Researcher: A tryptophan just short of the C-terminus marks one edge of this site, which also takes in an arginine-rich loop and an acidic helix. The target is a nucleotidyltransferase domain-containing protein, possibly just one domain of it: MPENSSIFENSLRQLKETVIETFSDEDVYVILFGSRARGDFSHTSDIDVGILPRRPYNRKKLTLLREKIDDLNIPYSVDVVDISNVSDAFREKVMEEGIVWKNWR

The binder is a nanobody, numbered sequentially along its chain, and it starts as: QVQLQESGGGLVQPGGSLRLSCAASGFNISFNVMSWVRQAPGEGREWVSDISYFDDDTFYADSVKGRFTIARDNVKNTLYLLMDSLKSDDTAVYYCARSLFAGLRDLDYIIHWGQGTQVTVSS

Modeller: All the structures and binding outcomes here are computed, so experiments might show something different.

Researcher: Is it correct to say that the binder's F101Q variant outperforms the starting design?

Modeller: No, it is predicted to bind far worse. F101, in CDR3, lies against the target loop of P53, R54, R55 and P56. With glutamine there, the binder has no reliable predicted placement. Prolines and the hydrocarbon stems of arginines suit a flat ring, and a flexible amide is probably a poor substitute.

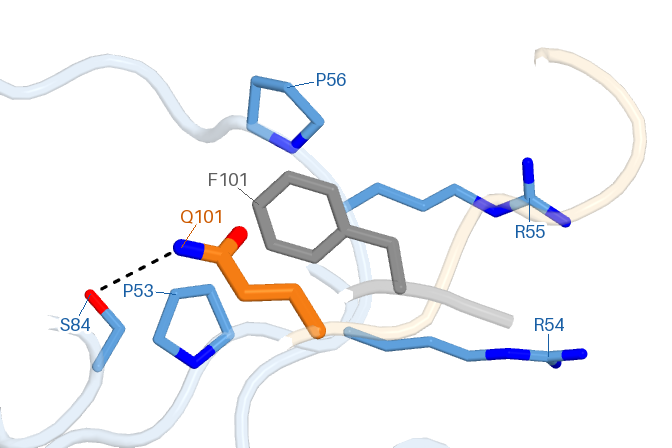
F101Q beside target P53 to P56, with the old side chain gray, the new one orange and target residues blue. The close-ups each come from a single predicted structure, whose polar contacts are dashed; the text counts only contacts that most of the models share.

Researcher: How's binding affected by F31L?

Modeller: Very negatively, in the prediction. F31, in CDR1, rests on the target helix at E92, M95 and E96, while the leucine variant cannot be placed with confidence. Leucine is still hydrophobic, which suggests that this surface needs the breadth or flatness of a ring.

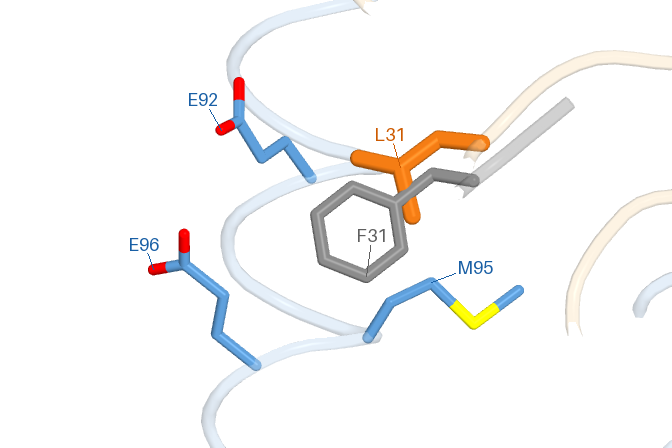
F31L beside target E92, M95 and E96.

Researcher: Following D57N, how does the binder compare with the running best?

Modeller: It is predicted to bind far worse. D57, in CDR2, touches the target's W104 and forms a salt bridge with its R105. The new contacts are uncertain, but asparagine keeps roughly the same shape without the charge, so lost electrostatic attraction is the likely cause.

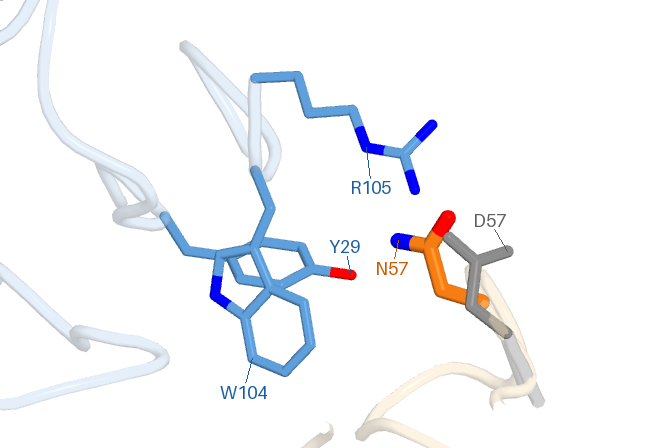
D57N with target Y29, W104 and R105.

Researcher: What's the verdict on D57I?

Modeller: Unfavourable, with weaker predicted binding and no dependable arrangement of the complex. Isoleucine also gives up the charge that pairs with target R105. It costs less than asparagine, perhaps because a hydrophobic side chain suits target W104, though no modelled contact confirms that.

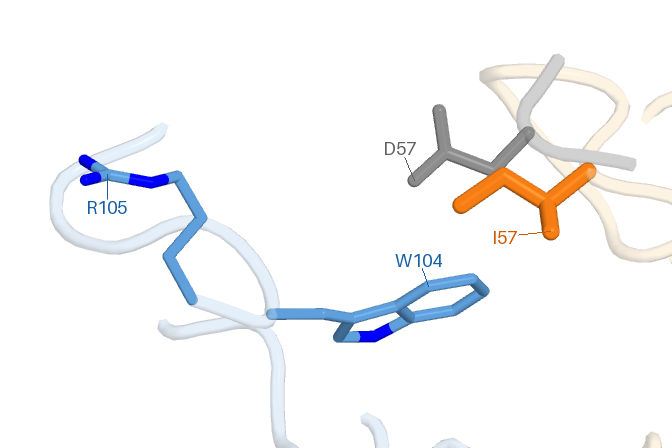
D57I with target W104 and R105.

Researcher: Relative to the running best, would R98H be expected to raise or lower binding?

Modeller: Lower it, most likely by a lot. R98, in CDR3, makes a salt bridge to target D88, despite the like charge of target R91 nearby. Histidine is shorter and mostly neutral, so it probably cannot keep that bridge, although where it sits is unresolved.

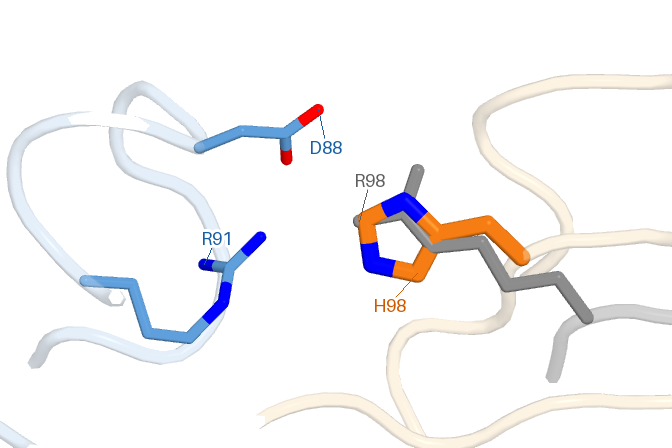
R98H near target D88 and R91.

Researcher: Does F31V/S52R outperform the running best?

Modeller: No, its predicted binding is much weaker, with no convincing fit. Valine removes the ring lying on target E92, M95 and E96. In CDR2, a serine that just grazes target Y29 becomes a long cation near a positive part of the target. Either edit could be responsible.

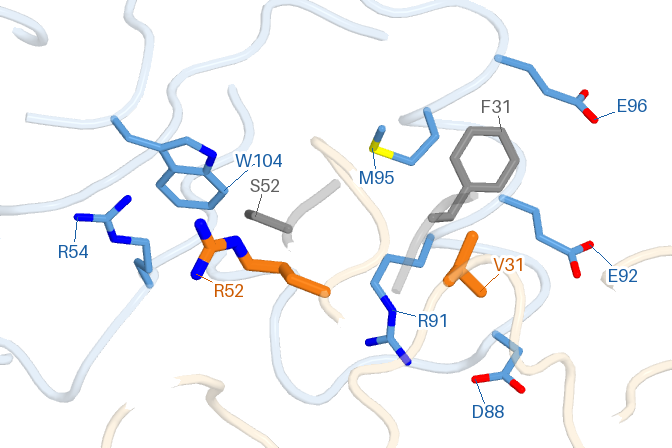
F31V/S52R with target residues including R54, E92, M95, E96 and W104.

Researcher: How's binding affected by F31Y/R98W?

Modeller: The prediction is a steep drop, and the bound geometry is unclear. Tyrosine keeps a ring for the target helix, whereas tryptophan removes the charge that pairs with target D88. Given R98H, I suspect the lost arginine, but this pair alone cannot separate the effects.

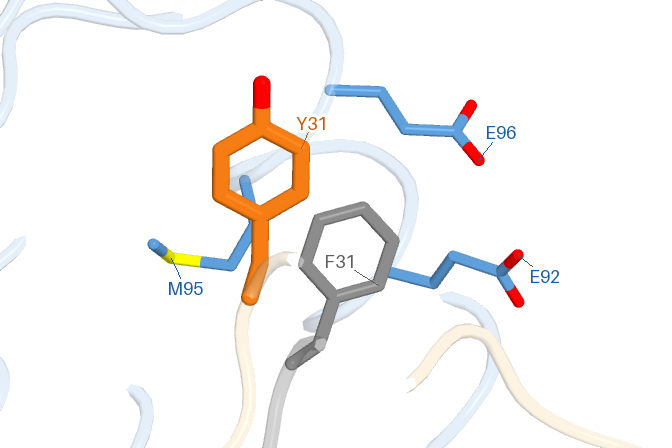
The F31Y edit beside target E92, M95 and E96.

Researcher: Following F101W, how does the binder compare?

Modeller: It is expected to bind worse than the running best, though the loss is smaller than with glutamine. No trustworthy contacts emerge for the tryptophan. Aromatic character may help against target P53 to P56, while the larger double ring may fit that loop less well.

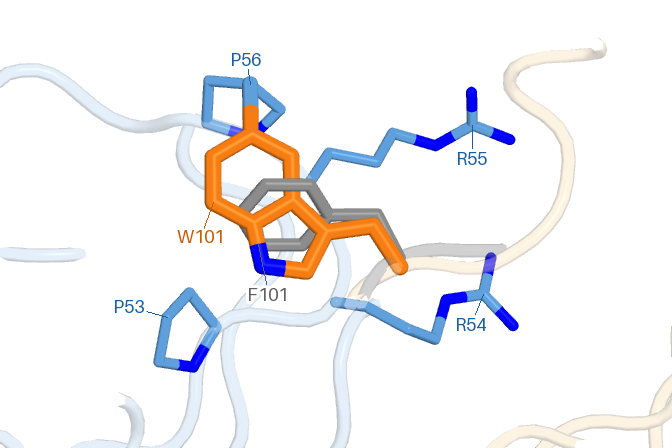
F101W beside target P53, R54, R55 and P56.

Researcher: What's the verdict on Y53M/F59M?

Modeller: Unfavourable, as modelled binding weakens. Both sit in CDR2. Y53 nestles against target Y29, L52 and M95, with hydrogen bonds from its backbone to target Y29 and from its hydroxyl to the target's P53 backbone. F59 leans on target R54 and W104. The methionines cannot be located reliably. They may pack less neatly than rigid rings, but neither edit is isolated.

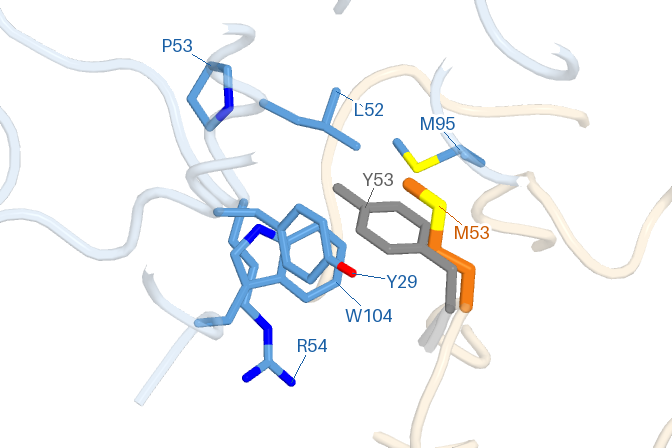
The Y53M edit with target residues including Y29, L52, P53 and M95.

Researcher: Would D57E be expected to raise or lower binding?

Modeller: Raise it, most likely, and this variant replaces the starting design as the running best. E57 still touches target W104, but its salt bridge goes to target R54 in place of R105. Glutamate keeps the charge and adds a methylene, which presumably lets it reach a better pairing. Together with D57N and D57I, this points to a need for an acid here.

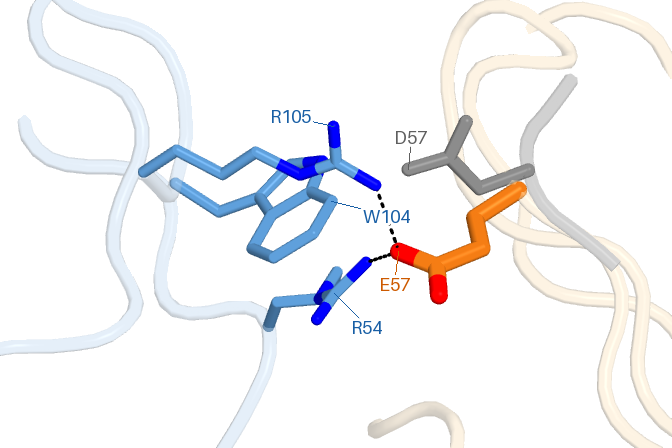
D57E with target R54, W104 and R105.

Researcher: Is it correct to say that adding D56F improves on that running best?

Modeller: No, it falls far behind in predicted binding. D56, in CDR2, sits against target Y29 and hydrogen-bonds to it. Phenylalanine's side chain cannot make that bond, and the variant has no settled position on the target. The lost bond, lost charge and added bulk could each matter.

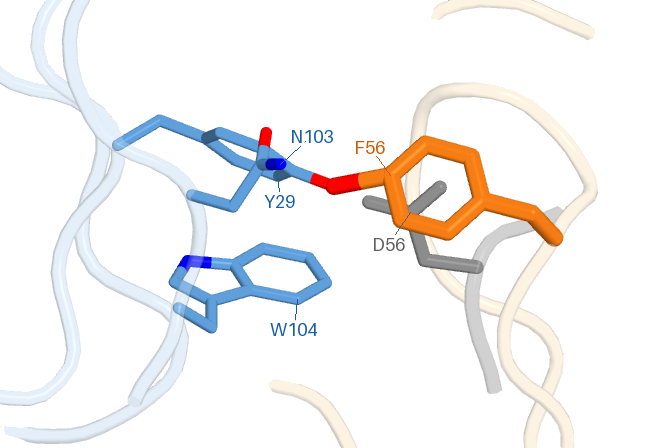
D56F with target Y29, N103 and W104.

Researcher: How's binding affected by F31N/F59D?

Modeller: Negatively, by the prediction, which leaves the new contacts in doubt. F31 covers target E92, M95 and E96, while F59 now only brushes target R54. Losing the F31 ring is a plausible cause, given F31L, but the aspartate's own effect is unknown.

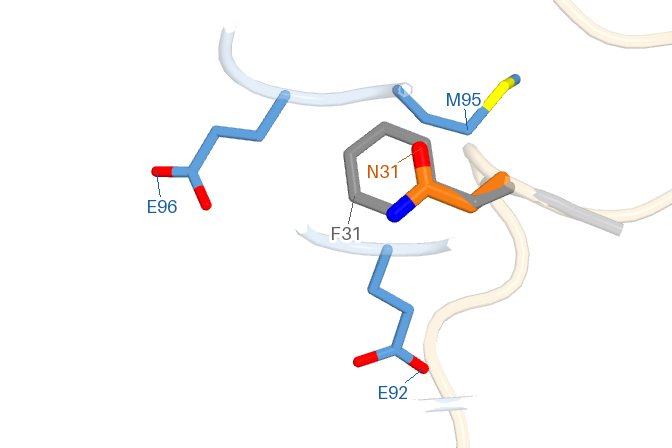
The F31N edit beside target E92, M95 and E96.

Researcher: Following N32Y/F101Y, how does the binder compare with the running best?

Modeller: It is predicted to bind far better, and both edits are carried forward. N32, in CDR1, scarcely reaches target R91 and E92. Y32 lies against target D88, R91 and E92, hydrogen-bonding to both acids and to the D88 backbone. Y101 keeps the ring's contacts with target P53 to P56. Elsewhere, binder D55 gains a hydrogen bond to target W104, and binder R98 is no longer close to target R91. The new contacts suggest Y32 matters more, but neither edit appears alone.

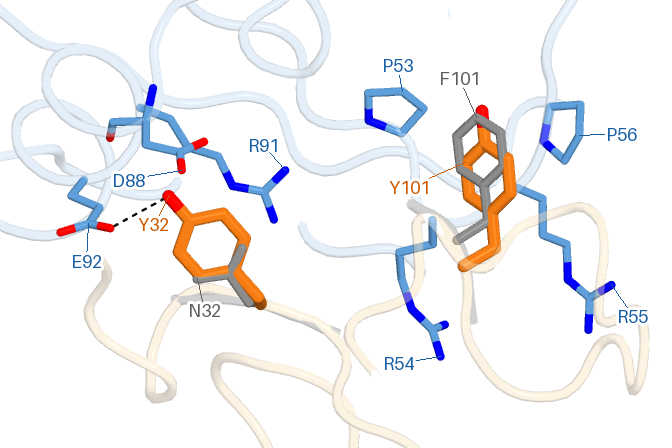
N32Y/F101Y with target P53 to P56, D88, R91 and E92.

Researcher: What's the verdict on Y32W/Y101E?

Modeller: Strongly unfavourable for predicted binding. W32 retains the helix packing and the hydrogen bond to target E92, but loses those to target D88. E101 touches only R54 of the target loop, so an acid seems a poor replacement for a ring even beside arginines. Binder F54 gains contact with target V100, but binder F31 and Y53 lose their hydrogen bonds to target R91 and P53, and binder E57 loses its salt bridge. Either edit could drive this wider disturbance.

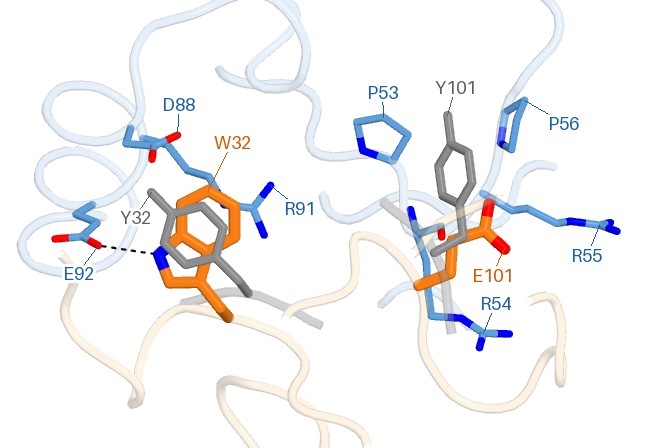
Y32W/Y101E with target P53 to P56, D88, R91 and E92.

Researcher: Relative to the running best, would F31Y alone be expected to raise or lower binding?

Modeller: Neither, as predicted binding is about the same, so F31 stays. Tyrosine preserves the packing on target E92, M95 and E96 and the backbone hydrogen bond to target R91. The ring appears to be what counts. That also implicates R98W in the earlier pair, although the surrounding design has changed since.

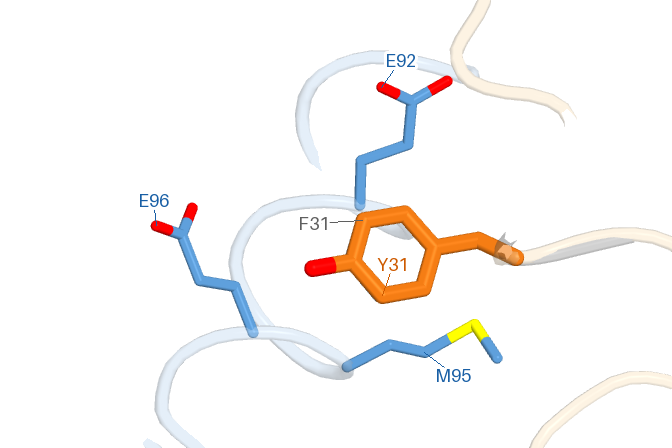
F31Y beside target E92, M95 and E96.

Researcher: Does S52A outperform the running best?

Modeller: Yes, predicted binding improves, and the edit is kept. Serine and alanine both make only glancing contact with target R54, so the contacts don't explain the gain.

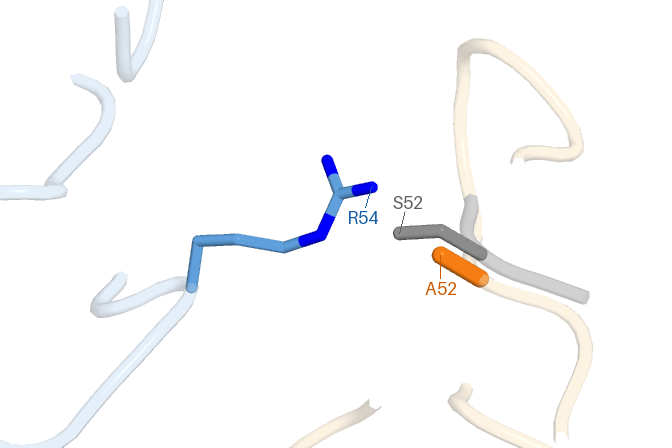
S52A near target R54.

Researcher: How's binding affected by Y53F?

Modeller: It isn't, really, in the prediction, so Y53 stays. Phenylalanine still lies against target Y29, L52 and M95, but cannot hydrogen-bond to the target's P53 backbone. Binder Y32 regains a hydrogen bond to the side chain of target D88, missing in the running best, while binder Y101 loses contact with target P53. The hydroxyl looks dispensable, or these shifts offset its loss.

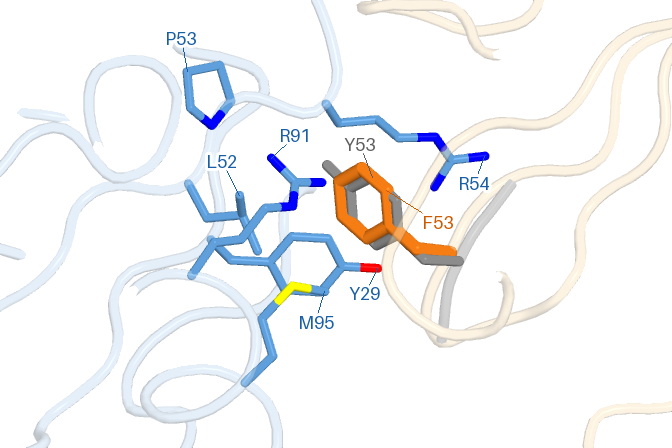
Y53F with target residues including Y29, L52, P53 and M95.

Researcher: Which design is best overall?

Modeller: The one carrying N32Y/S52A/D57E/F101Y, which has a confidently modelled interface and is predicted to bind far better than the start. Its sequence is: QVQLQESGGGLVQPGGSLRLSCAASGFNISFYVMSWVRQAPGEGREWVSDIAYFDDETFYADSVKGRFTIARDNVKNTLYLLMDSLKSDDTAVYYCARSLYAGLRDLDYIIHWGQGTQVTVSS

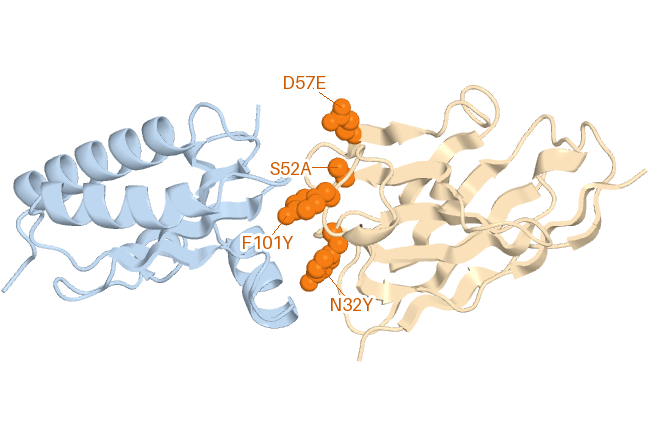
The whole final complex, with the target pale blue, the binder pale orange and side chains that differ from the start as orange spheres.

Researcher: So what does this target want from a binder?

Modeller: The predictions favour aromatic packing flanked by matched charges. On the target helix, that means phenylalanine or tyrosine at binder position 31, and a tyrosine at 32 that both packs and hydrogen-bonds. The same two rings suit binder position 53, against target Y29, L52 and M95, and position 101, along the target's proline and arginine loop.

For charge, they favour binder R98 opposite target D88, and acids in CDR2. In the final design, binder E57 pairs with target R54, and binder D55 with target R54 and R105. They also favour keeping binder D56, and alanine over serine at 52.

The edits they disfavour swap those rings for aliphatic or non-aromatic polar side chains, enlarge position 101 to tryptophan, put phenylalanine at 56, or remove the charge at 57 or 98.